How can a small helical protein grip a surface whose greasy side chains lie among polar groups and positive charges? That was the problem posed by this site on an anti-sigma factor antagonist from Cyanobacteriota, where helices presented leucine, isoleucine and methionine alongside serine, threonine and arginine. All structures and binding effects described here came from computation, not experiment.

Target sequence: MNQNIKIIQLTGILDGTQADQLRNEVSQCLTTGARCVLIDFQDVTFMDSSGLAALITAVRLIHDQGKKLYLCSVNQQVKMLLELTSMDRIFRIFADQEEFLTQAKDEPSS

Starting binder, a 65-residue minibinder: PKEEEKEFLKEFIELVEELQKLIEKLKKKKNGNDGETEEIIEEIREAQEKFRKIVFKYFFPEYFN

The two are predicted to dock like this:
């Protein structure tokens, strides 16, 4: 398994209490040399406005290093929040990890 | 830097919550007349534009210094 891709799996409710942990997990992935980070929402049941803000700060960290952030397995509540705020245009979202890994093998290295 | 991020996050959260409330208001006004619906839609557009501006400033602060 290549170290270019790191997967962070979230669970439960994504809100403001998760912001520091998510930021730290992303920072650790970037320190290990990951080219991209996939955040897996399979076990996330709900995301509020503070949780979306936490995602934006994680995107900023990755953006500042010229690397990529992807999401997968979002439920309908999370999807509707992303669409309302047009953040679905910022985040590339896959149905699940299998789809991401299939398409990541075809991605350019940049 | 950290003070500016805190201000951004506060405004970001407030605008997301405003958008959520406006969408709920629009859904509850389905049988309202076109004037009320149009006012709510315009408020949504204004909030979305303000949202985009603060997000852009957050990602590209050099354009404002």

Each candidate carried mutations in the binder and was compared with the incumbent, the best design up to that point.

## Candidate 1

Glu5Tyr, in the binder's first helix, removed a salt bridge to target Arg23. Phe59Leu, in the second, replaced a ring resting on target Ile56, Val59, Arg60 and His63. Predicted binding was weaker, and the starting design stayed. Tyr5 only grazed the target and Leu59 missed His63, so either loss could have mattered.

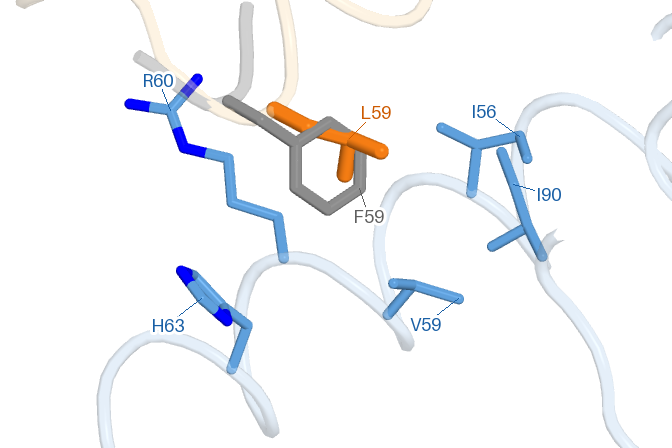
Phe59Leu near target Ile56, Val59, Arg60 and His63, with the old side chain gray, the new one orange and target residues blue. These views use one predicted model apiece and draw its polar contacts as dashes; the text counts only contacts that most of the models share.

## Candidate 2

Phe51Leu and Tyr58Phe both altered the second helix. Phe51 had touched target Thr85 and Met87, while Tyr58 lay against target Ile56 and Arg60, hydrogen-bonding to the latter through its backbone. Predicted affinity increased, making this the incumbent. Leu51 kept Thr85, Phe58 kept all of tyrosine's contacts, and binder Leu19 gained Thr85. The hydroxyl seemed dispensable, though neither mutation could be credited alone.

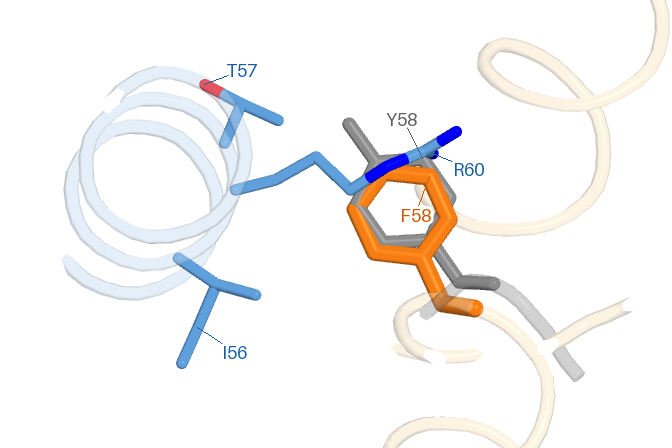
Tyr58Phe beside target Ile56, Thr57 and Arg60.

## Candidate 3

Glu5Met removed the salt bridge to target Arg23, and Phe12Ile replaced a first-helix ring nestled among target Leu52, Ala53, Ile56 and Met87. Predicted binding was much weaker, and the pair was dropped. Met5 merely brushed Arg60, and Ile12 reached only Ile56. The shorter, branched side chain probably underfilled this hydrophobic patch, although the lost charge may also have contributed.

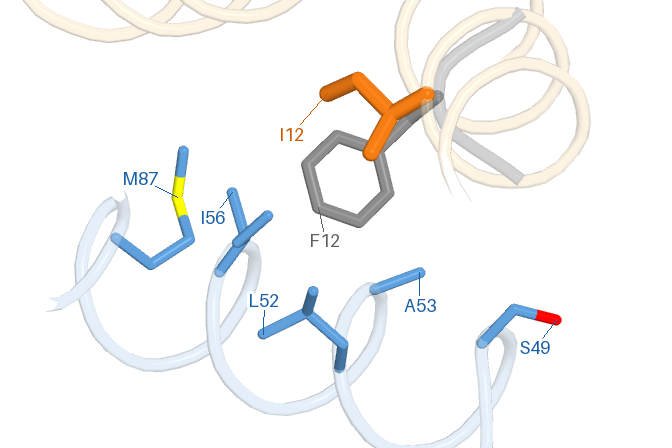
Phe12Ile with target Leu52, Ala53, Ile56 and Met87.

## Candidate 4

Phe8Arg replaced a first-helix ring touching target Ile56, while Phe59Tyr added a hydroxyl to the ring against target Val59, Arg60 and His63. The pair was predicted to impair binding and was discarded. Arg8 found no lasting partner, Tyr59 touched only Ile56 and Arg60, and binder Phe58 lost packing. Both mutations put polar groups near a hydrophobic surface, a plausible cost.

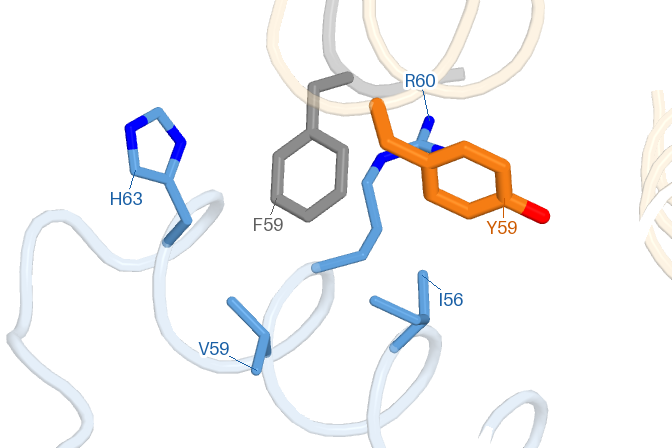
Phe59Tyr near target Ile56, Val59, Arg60 and His63.

## Candidate 5

Lys2Arg changed a residue at the start of the first helix that had no stable target contact. Predicted affinity was essentially unchanged, so the incumbent stood. Arg2 lay near target Arg23, but the like charges carried no evident penalty.

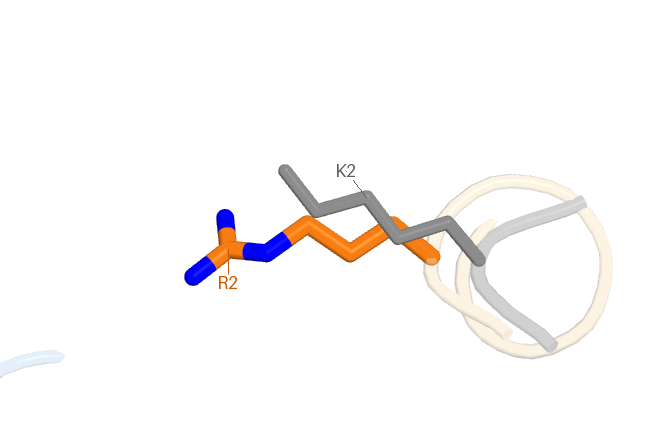
Lys2Arg, with no target residue near enough to draw.

## Candidate 6

Leu9Ala trimmed a first-helix side chain that packed against target Ala53 and Thr57. The mutation was predicted to improve binding and was carried forward. Ala9 scarcely reached Ala53, but binder Glu4 gained a salt bridge to target Arg60. Removing bulk may have let the helix settle more favorably, a reminder that a contact need not be helpful.

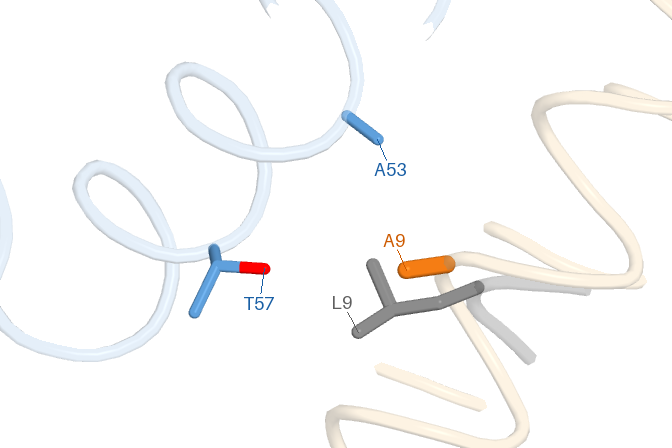
Leu9Ala opposite target Ala53 and Thr57.

## Candidate 7

Glu5Lys reversed a charge that paired with target Arg23, on a side chain also touching Thr57. Phe60Leu replaced a loop ring that leaned on target His63. Predicted affinity decreased sharply, and neither was kept. Lys5 retained only Thr57, and Leu60 made no steady contact. Every replacement of Glu5 had now accompanied a predicted loss, suggesting that the acid mattered, though it was never mutated alone.

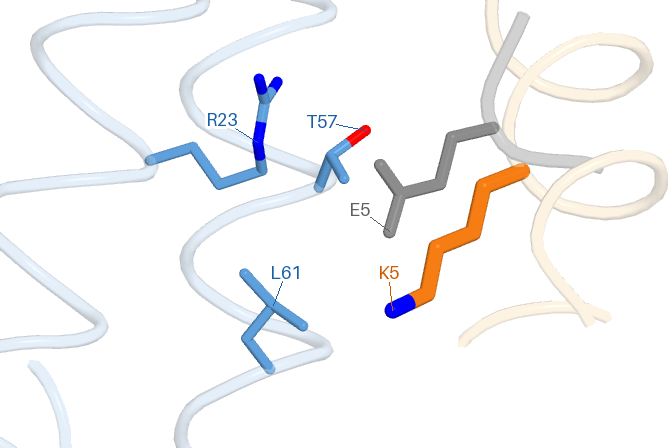
Glu5Lys near target Arg23, Thr57 and Leu61.

## Candidate 8

Phe58Asp put an acid in place of the ring lying across target Ile56, Thr57 and Arg60, at a position whose backbone hydrogen-bonded to Arg60. Predicted binding was far weaker, and Phe58 stayed. Asp58 held no contact, the binder shifted, and its Glu4 salt bridge disappeared. Even beside an arginine, a short carboxylate apparently could not substitute for broad nonpolar packing.

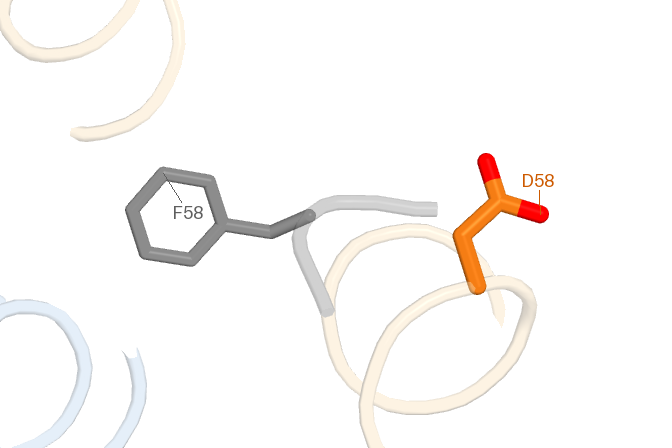
Phe58Asp, with the old binder laid onto the new pose and no target residue close enough to draw.

## Candidate 9

Lys2Arg, at a position still lacking steady contact, was combined with Ile23His, where the first helix touched target Leu84. Predicted binding was stronger, and this became the incumbent. His23 kept Leu84, while Arg2 packed against target Arg23 despite their like charges. The earlier neutral result for Lys2Arg hinted at a role for histidine, but that test preceded Leu9Ala, and the contacts did not settle the cause.

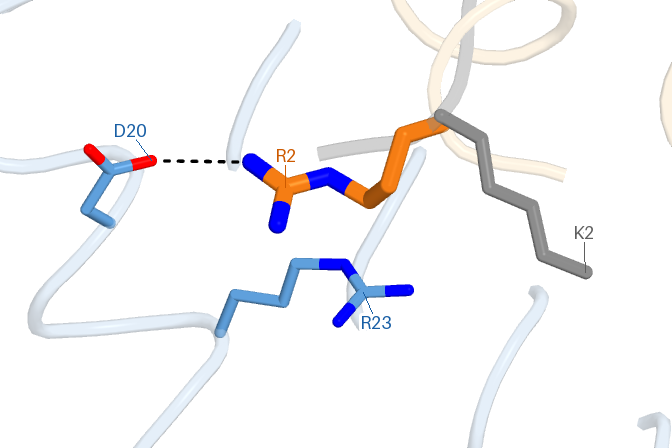
Lys2Arg beside target Asp20 and Arg23.

## Candidate 10

Phe59Asp exchanged the ring on target Ile56, Val59, Arg60 and His63 for a small acid. Predicted affinity decreased, so the incumbent remained. Asp59 had no stable partner, and binder Phe60 also lost His63. This single mutation suggested that position 59 needed nonpolar surface more than a charge complementary to Arg60.

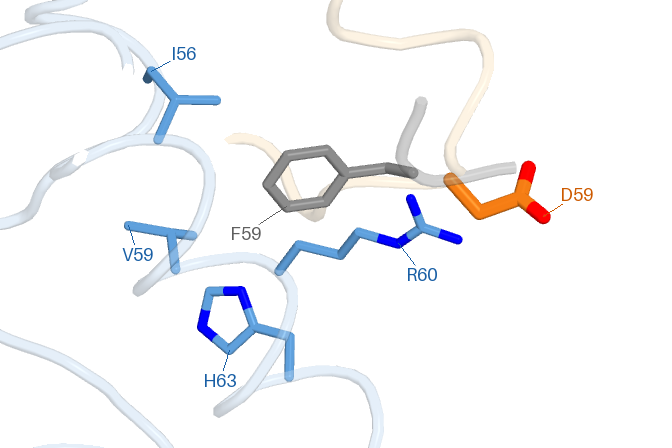
Phe59Asp with target Ile56, Val59, Arg60 and His63.

## Candidate 11

Lys57Arg altered a second-helix residue without steady target contact, and Phe59Leu again replaced the ring on target Ile56, Val59, Arg60 and His63. Predicted binding barely changed, and neither was adopted. Arg57 stayed unengaged, while Leu59 held Val59 and Arg60 and binder Phe58 picked up Ile56. Leucine thus seemed tolerable, pointing toward Glu5Tyr as the liability in the first candidate.

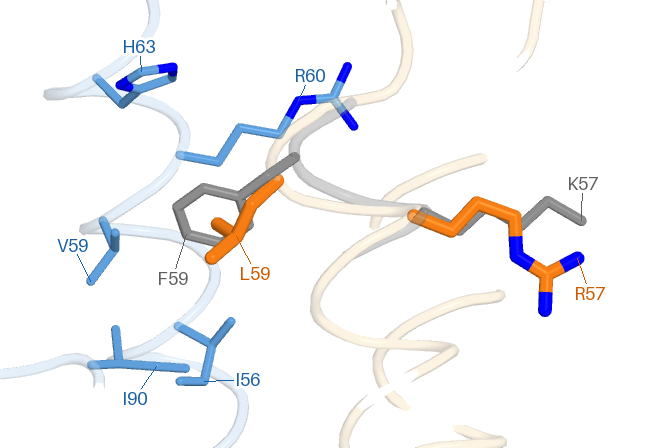
Phe59Leu and Lys57Arg, with target Ile56, Val59, Arg60, His63 and Ile90.

## Candidate 12

Arg52Met removed a second-helix positive charge near target Arg89, while Phe59Leu replaced the same ring spanning target Ile56 to His63. The pair left predicted affinity about level and was not retained. Met52 packed on target Ser86, Met87 and Ile90, and Leu59 on Val59, Arg60 and Ile90. Added packing and less repulsion looked attractive, but brought no evident net benefit.

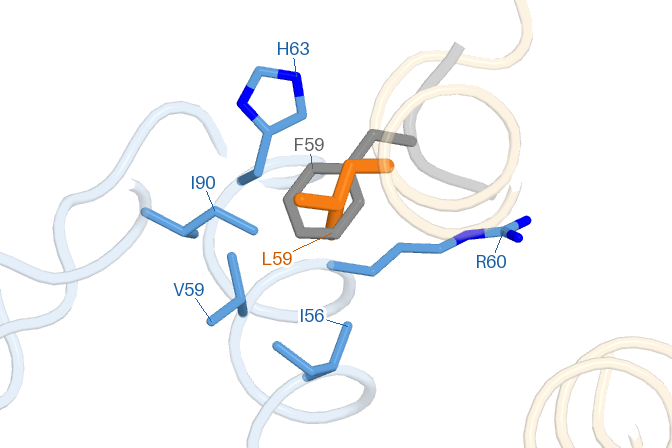
Phe59Leu among target Ile56, Val59, Arg60, His63 and Ile90.

## Candidate 13

Glu42Lys and Gln48Arg both lay in the second helix. Glu42 had no steady target contact, whereas Gln48 hydrogen-bonded to the backbone of target Leu84. Predicted binding was much the same, leaving the incumbent in place. Lys42 remained unengaged and Arg48 preserved the bond, presumably because both glutamine and arginine can donate to a carbonyl.

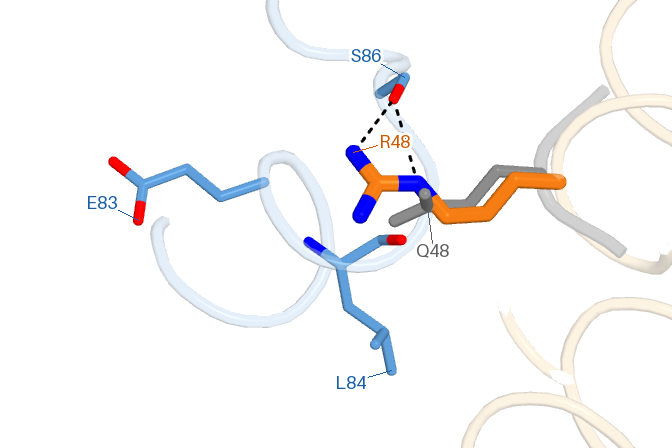
Gln48Arg near target Glu83, Leu84 and Ser86.

## Candidate 14

Gln20Ile replaced a first-helix amide that only skimmed target Ser49, Leu81 and Leu84. No clear change in affinity was predicted, and Gln20 stayed. Ile20 packed against Leu81, but this contact was perhaps too peripheral to add much.

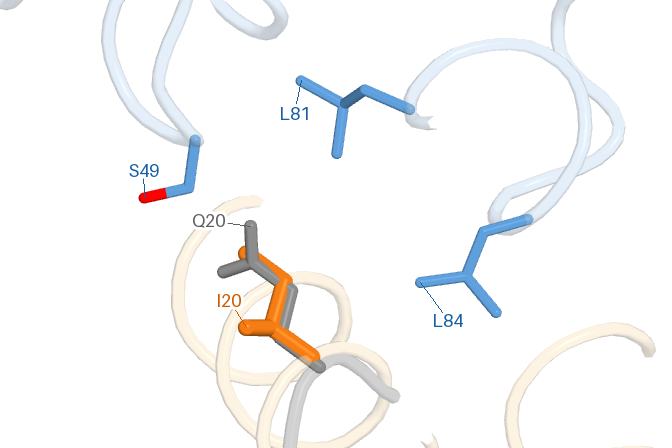
Gln20Ile facing target Ser49, Leu81 and Leu84.

## Candidate 15

Leu19His changed a first-helix residue on target Leu84 and Thr85. Phe58Trp enlarged the ring on target Thr57 and Arg60, where the binder backbone also bonded to Arg60. Together they were predicted to impair binding severely and were rejected. His19 kept only Leu84, and Trp58 kept its packing but lost the hydrogen bond. Binder Phe12, Val16 and His23 also lost contacts. Polarity at 19, bulk at 58, or both may have unsettled the fit.

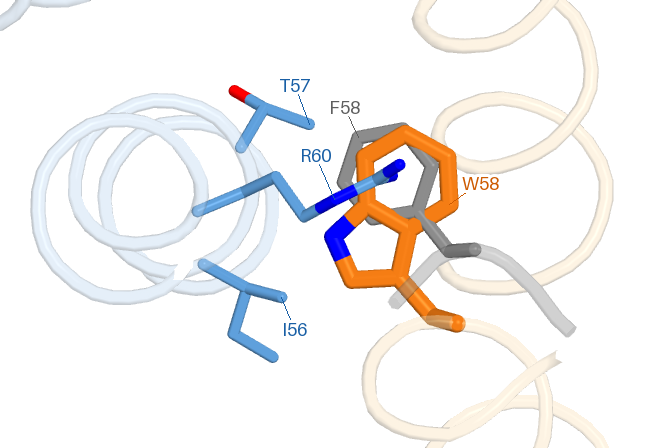
Phe58Trp against target Ile56, Thr57 and Arg60.

## Candidate 16

Glu4Asp and Glu17Asp shortened first-helix acids that formed, respectively, a salt bridge to target Arg60 and a hydrogen bond to target Ser49. Predicted affinity held roughly steady, so the glutamates stayed. Both interactions survived, and binder Glu5 also paired with Arg60, suggesting that either chain length could serve.

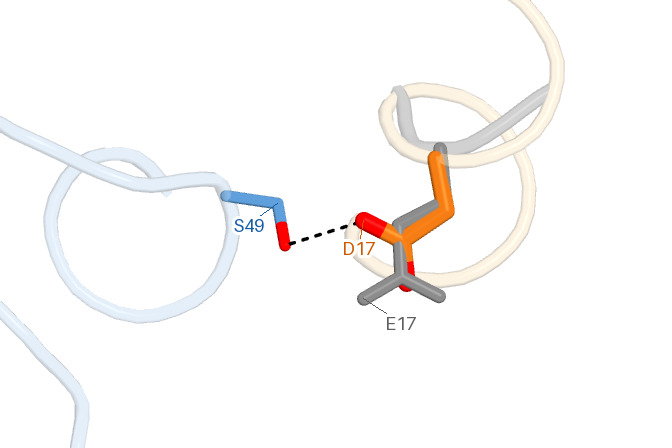
Glu17Asp beside target Ser49.

## Candidate 17

Glu39Arg changed a second-helix residue with no lasting target contact, and Gln48Arg again replaced the partner of the target Leu84 backbone. Predicted binding was neither clearly stronger nor weaker, and the incumbent stood. Arg39 found no partner, while Arg48 kept the hydrogen bond, which probably explained the similar result.

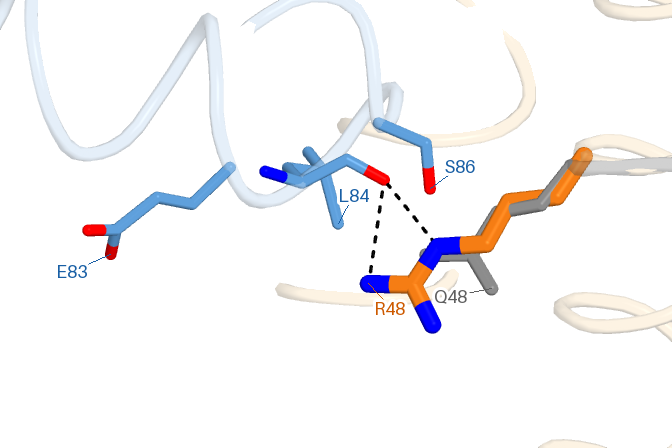
Gln48Arg with target Glu83, Leu84 and Ser86.

## What the target wanted

The best design was candidate 9, carrying Lys2Arg, Leu9Ala, Ile23His, Phe51Leu and Tyr58Phe. Its predicted binding was far stronger than the starting design's, and its interface was modelled with confidence.

Final binder: PREEEKEFAKEFIELVEELQKLHEKLKKKKNGNDGETEEIIEEIREAQEKLRKIVFKFFFPEYFN

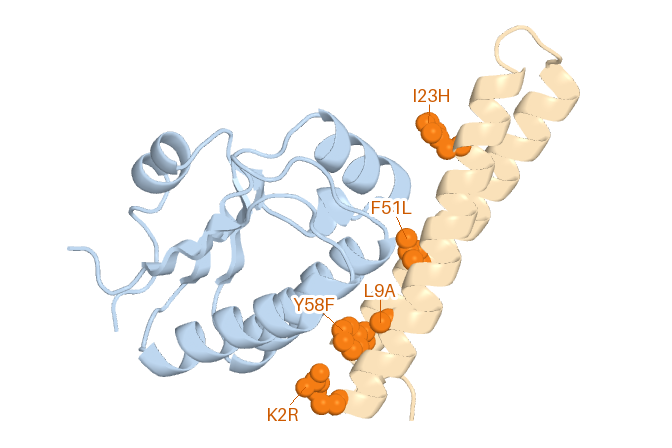
The final complex, with the target pale blue, the binder pale orange and side chains differing from the start as orange spheres.

The predictions favored a hydrophobic center: binder Phe8 and Phe12 at the patch around target Ile56, and Val16, Leu19 and Leu51 around target Thr85, although these were never tested singly. They favored phenylalanine at binder position 58, against target Thr57 and Arg60, and phenylalanine or leucine at 59, with Phe60 resting on target His63. Opposite target Ala53, alanine suited position 9 better than leucine.

Around this center, the favored designs had acids at binder positions 4 and 5 for target Arg60 and Arg23, an acid at 17 for target Ser49, and a hydrogen-bond donor at 48 for the target Leu84 backbone. Binder Arg2 and His23 helped as a pair.

The clearest thing to avoid was aspartate at 58 or 59. With less certainty, because the mutations came in pairs, the predictions also disfavored losing Glu5, shrinking Phe12 or Phe60, enlarging Phe58, and adding polarity at 8 or 19.